Nanobody design against an Akkermansiaceae CUB domain-containing protein

The starting design is a nanobody that sits across strands and adjoining loops of a CUB domain-containing protein from an Akkermansiaceae bacterium. All structures and outcomes here are predictions, untested by experiment.

Target: MKKLIIAPLVFISMALSAQAQDPVKAGDDAYSMGVYYSARGFNMLPAIDGVDGRGAKVEFLIPVTAGIDYVFLAGRDEYVQDLDIYIYDESGALLIKDRRSSARAGTRFRASYTGSVKVILHIAQANGLGAWSVIVGRRGGGASVEVAKPGDPIPAKPETPAAGN

Starting nanobody: EVQLVESGGGLVQPGGSLRLSCVGSGRISRTMYTGWYRQAPGQEPEFLARIFYFGDTNYADSVKGRFTISRDLAKSTVYLQMDYLKPEDTAVYYCNAKLLVRSKDAWGQGTQVTVSS

Numbering runs sequentially along each chain, without an antibody scheme. In CDR2, Tyr53 and Phe54 cover a largely hydrophobic patch around target Leu45, while binder Asp56 forms a salt bridge with target Arg138. CDR3 pairs its backbone with target Glu59 and Leu61. CDR1 rests on target Leu61 and Pro63, and the framework meets the target loop from Ile154 to Pro158.

1. R30W ranks higher than the start and is carried forward. In CDR1, arginine only grazes target Ile48 and Asp49, whereas tryptophan lies against both and hydrogen-bonds to the backbone of target Ala47. The indole probably suits this spot by combining a broad nonpolar face with a hydrogen-bond donor.

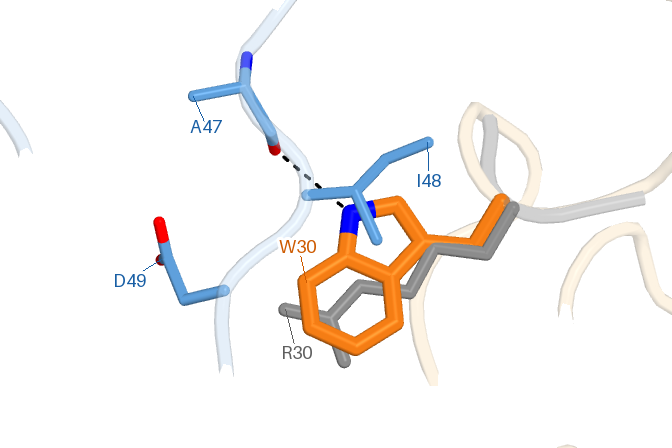
R30W beside target Ala47, Ile48 and Asp49, with the old side chain gray, the new one orange and target residues blue. Here and below, any dashes link polar atoms that lie close in one sampled model; the text goes by what most predictions agree on, which may be fewer bonds.

2. F52V+F54N+K98Y+L100F ranks far below the best design so far and cannot be placed reliably. It removes the CDR2 rings that cover target Pro63, Leu45 and Tyr70, and alters CDR3 beside target Leu61. Lost hydrophobic contact is plausible, but no single mutation can be blamed.

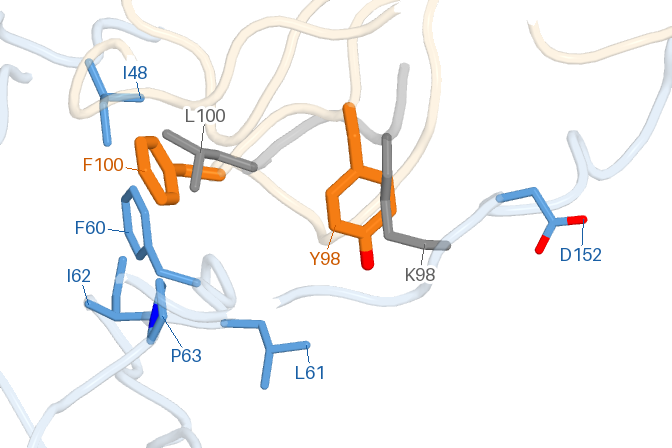
L100F and K98Y near target Phe60, Leu61 and Ile62.

3. With S29D+F52L+F54G+G55K, the modelled interaction gets much weaker, and no dependable pose emerges. The same CDR2 rings disappear, and a charge replaces binder Ser29 against target Pro46. Glycine at binder position 54 would leave the target's Leu45 patch exposed, which may contribute.

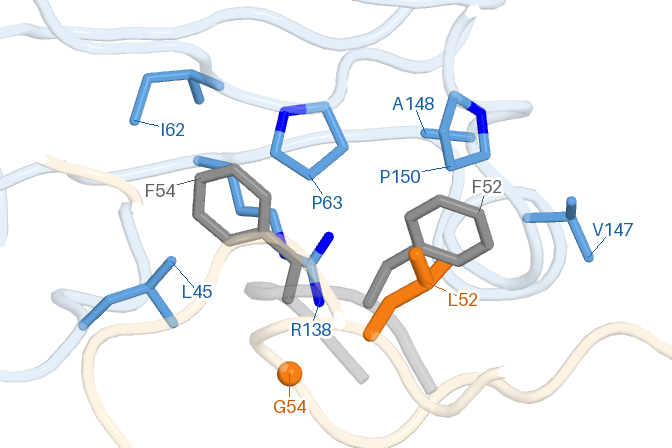
F54G and F52L near target Leu45, Pro63 and Arg138.

4. R50K+L100I+V101A ranks much lower. Binder Ile100 keeps the backbone bond to target Leu61, but binder Ala101 loses valine's contact with target Phe60, and binder Lys50 gives up a faint contact with target Asp152. Uncovering that phenylalanine is one possible cost.

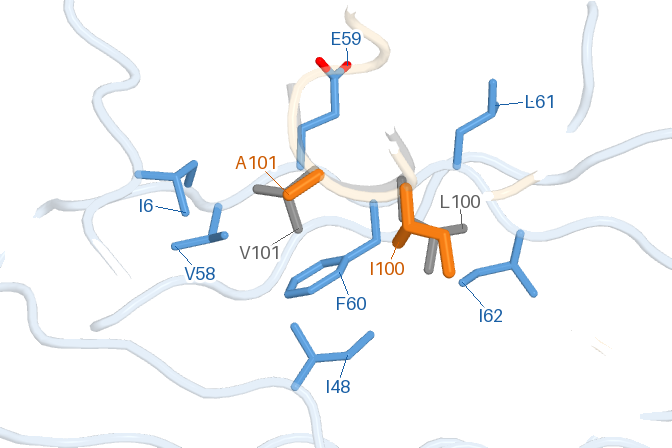
L100I and V101A along target Glu59, Phe60 and Leu61.

5. F54K alone makes the modelled interaction far weaker, leaving the placement uncertain. The phenylalanine nestles among target Leu45, Tyr70, Val136, Gly137 and Arg138. Lysine probably fills this site poorly while bringing positive charge close to the arginine.

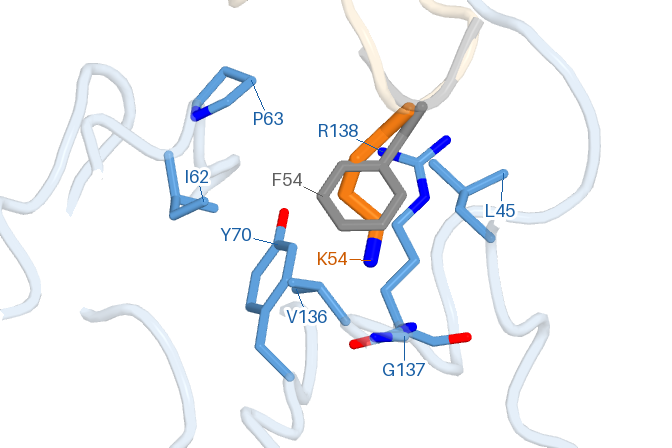
F54K, laid onto the earlier design's pose, among target Leu45, Tyr70 and Arg138.

6. M32A+N58E+L100V ranks higher and becomes the best design so far. Binder Ala32 still reaches target Leu61 and Pro63, and binder Glu58 settles against target Lys149, a plausible charge match. Binder Val100 keeps its backbone bond and trades target Ile62 for Ile48 and Phe60. Valine suits strand pairing, though the credit cannot be divided.

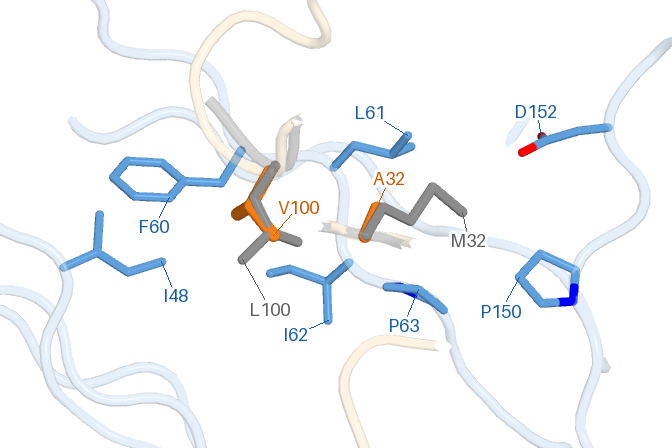
L100V and M32A near target Ile48, Phe60, Leu61 and Pro63.

7. F54Y+L99F+D105N ranks far lower. Binder Tyr54 hydrogen-bonds to the backbone of target Pro63 but leaves target Gly137. Binder Ala32 and Phe52 both lose that proline, suggesting disturbed packing nearby. The mutated CDR3 positions make little or no contact before or after.

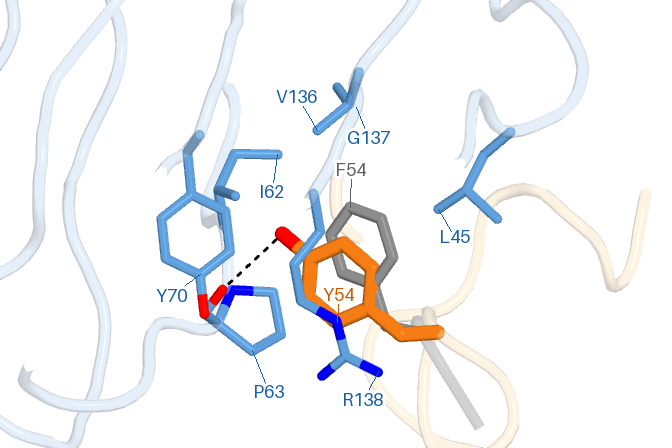
F54Y among target Pro63, Tyr70 and Gly137.

8. For S29F+W30R+V100I, the modelled interaction is much weaker, with no trustworthy pose. The mutant removes the tryptophan that bonds to target Ala47 and adds bulk where the binder meets target Pro46 and Phe60. Undoing the earlier CDR1 gain probably contributes.

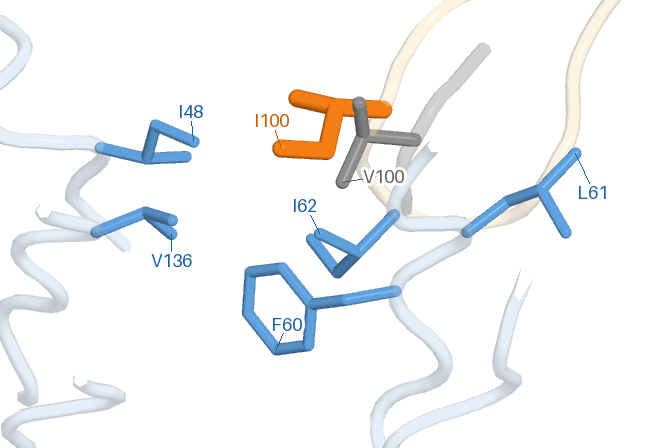
V100I near target Ile48, Phe60 and Ile62.

9. V101L ranks about level and is not kept. The longer CDR3 side chain retains target Phe60 and reaches Trp132, but the pose shifts and binder Tyr53 loses target Ile48. Gain and loss may cancel.

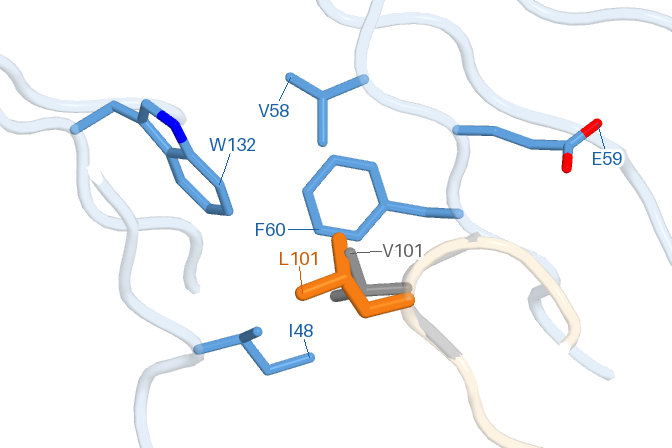
V101L near target Phe60 and Trp132, with the old binder laid onto the new pose.

10. F54Y by itself ranks much lower. Tyrosine keeps most of the ring's contacts but loses target Gly137, while binder Ser29 parts from target Pro46. Since only a hydroxyl is added, the site appears intolerant of extra length or polarity at the ring's tip.

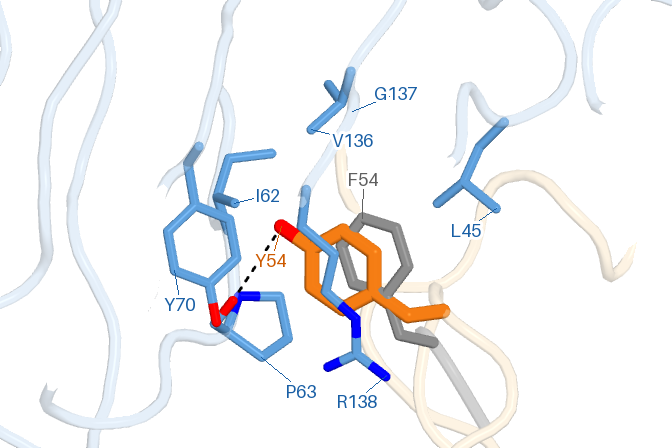
F54Y beside target Leu45, Val136 and Gly137.

11. Y53S+F54Y+K98D+V101L greatly weakens the modelled interaction and yields no reliable placement. Besides repeating the costly tyrosine, it strips binder Tyr53's ring from target Leu45, Ile62 and Pro63 and puts an acid near target Leu61. Either could add to the damage.

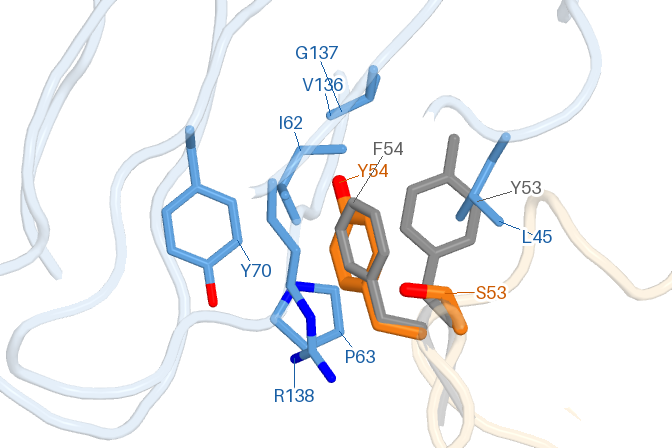
F54Y and Y53S, laid onto the earlier design's pose, near target Leu45, Pro63 and Val136.

12. F54L+T57R+S103Y+A106R falls far down the ranking, and its pose is unresolved. Of the replaced binder residues, only Phe54 makes substantial contact. Leucine may be a poor substitute for a flat ring, although the other, bulkier replacements could also interfere.

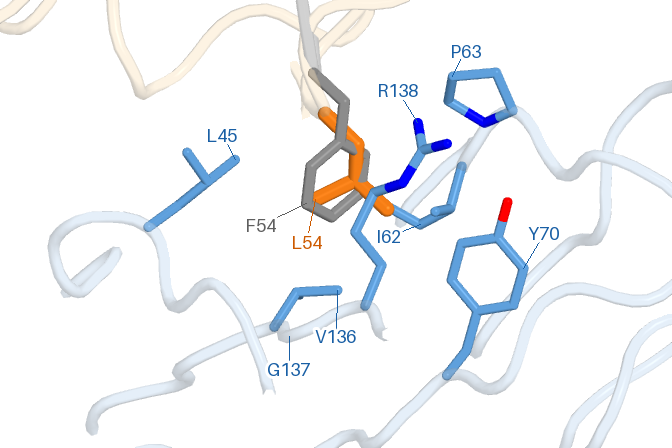
F54L among target Leu45, Tyr70 and Val136.

13. With T31S+F52L+V101L+D105Q, the modelled interaction gets stronger, and these mutations are kept. In a shifted pose, binder Leu101 touches target Ile48 and Trp132 as well as Phe60. Binder Leu52 keeps target Pro63 while releasing Lys149 and Pro150. Binder Tyr33 gains target Leu61 and Pro63, and binder Val100 gains target Ile62; binder Ser31 and Gln105 make no lasting contact. V101L alone is neutral, so the benefit seems to require at least one of its companions.

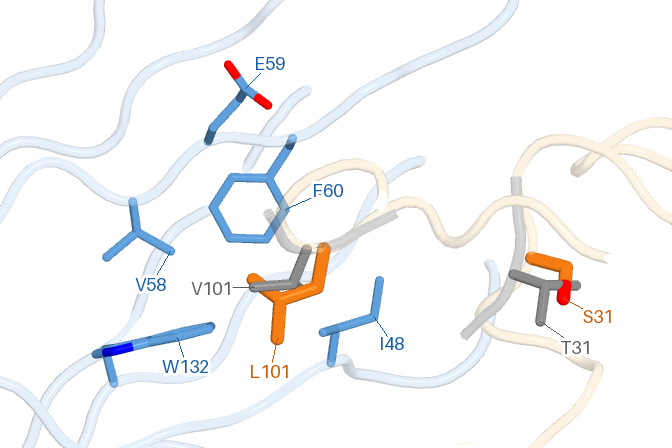
V101L and T31S, with target Ile48, Phe60 and Trp132.

14. Y53R+D56L+Y59N ranks far lower and has no convincing pose. CDR2 gives up both its aromatic cover of target Ile62 and Pro63 and its salt bridge to target Arg138. Putting charge on a nonpolar surface and a hydrocarbon beside a charge probably mismatches both sites.

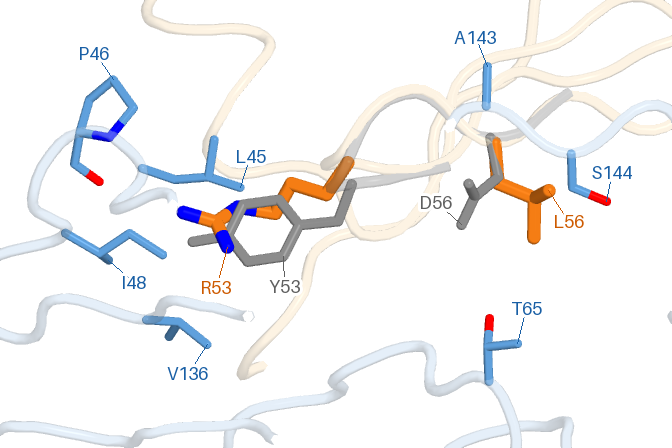
Y53R and D56L, laid onto the earlier design's pose, near target Leu45, Val136 and Ser144.

15. V100I weakens the modelled interaction. Isoleucine keeps valine's contacts with target Ile48, Phe60 and Ile62 and the backbone bond to Leu61, but binder Tyr53 loses target Ile62. The extra carbon may crowd the junction between CDR3 and CDR2.

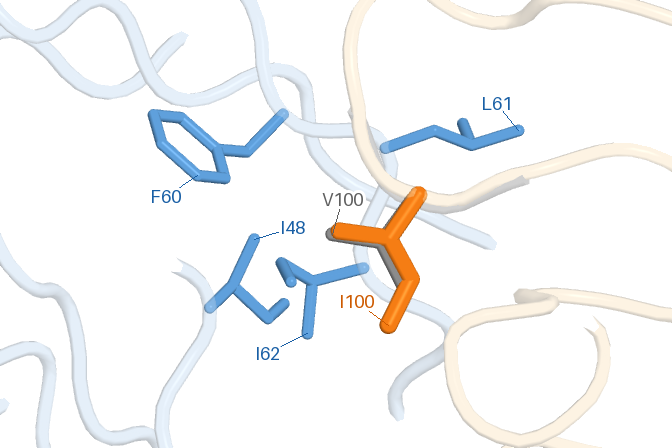
V100I against target Ile48, Phe60, Leu61 and Ile62.

16. T57Y leaves the ranking essentially unchanged and is not adopted. Backbone pairing at this CDR2 position moves from target Ser144 to Val145 and Val147, and binder Gly55 and Asp56 gain bonds to the same loop. These added contacts do not explain the flat result.

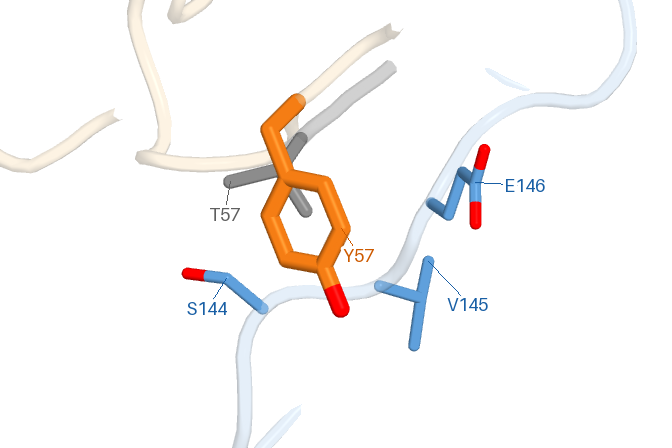
T57Y beside target Ser144, Val145 and Glu146.

17. W30R+A32L+E58N+R102G ranks much lower. Binder Arg30 exchanges the bond to target Ala47 for a salt bridge with Asp49, while binder Gly102 keeps its backbone pairing but loses the bridge to target Asp52. Binder Leu32 adds target Ile62, and binder position 58 stays marginal. The pose shifts, with binder Tyr33 and Leu52 leaving target Pro63. Together the losses apparently outweigh the new contacts.

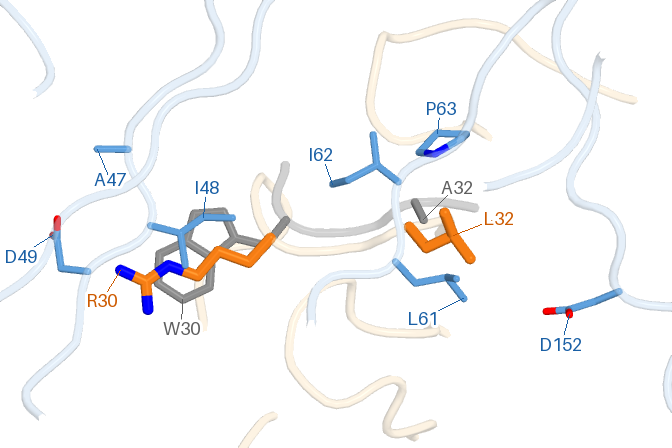
A32L and W30R near target Ala47, Asp49, Ile62 and Pro63.

The best design overall is mutant 13, which carries R30W+T31S+M32A+F52L+N58E+L100V+V101L+D105Q. It ranks far higher than the start, and its interface is predicted with confidence.

Final nanobody: EVQLVESGGGLVQPGGSLRLSCVGSGRISWSAYTGWYRQAPGQEPEFLARILYFGDTEYADSVKGRFTISRDLAKSTVYLQMDYLKPEDTAVYYCNAKLVLRSKQAWGQGTQVTVSS

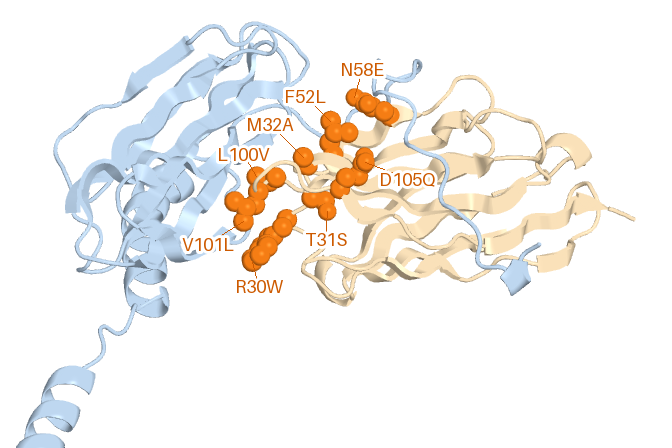
The final complex, with the target pale blue, the binder pale orange and side chains that differ from the start as orange spheres.

The predictions favor a binder that covers the target's hydrophobic surface with closely fitted side chains. In CDR2, that means Phe54 against target Leu45, Tyr70 and Val136 through Arg138. Binder Tyr53 and an acidic Asp56 also look important, though they change only in combinations, and leucine suffices at position 52. In CDR1, Trp30 is favored against target Ala47 and Ile48, while binder Ala32 and Tyr33 cover target Leu61 and Pro63.

The favored CDR3 pairs its backbone with target Glu59 and Leu61. It carries a compact Val100, a valine or leucine at 101 to reach target Phe60, and an arginine at 102 opposite target Asp52. The clearest mutations to avoid are lysine or even tyrosine at binder position 54 and isoleucine at 100. Extra bonds to the target loop from Ser144 to Val147 bring no predicted benefit on their own.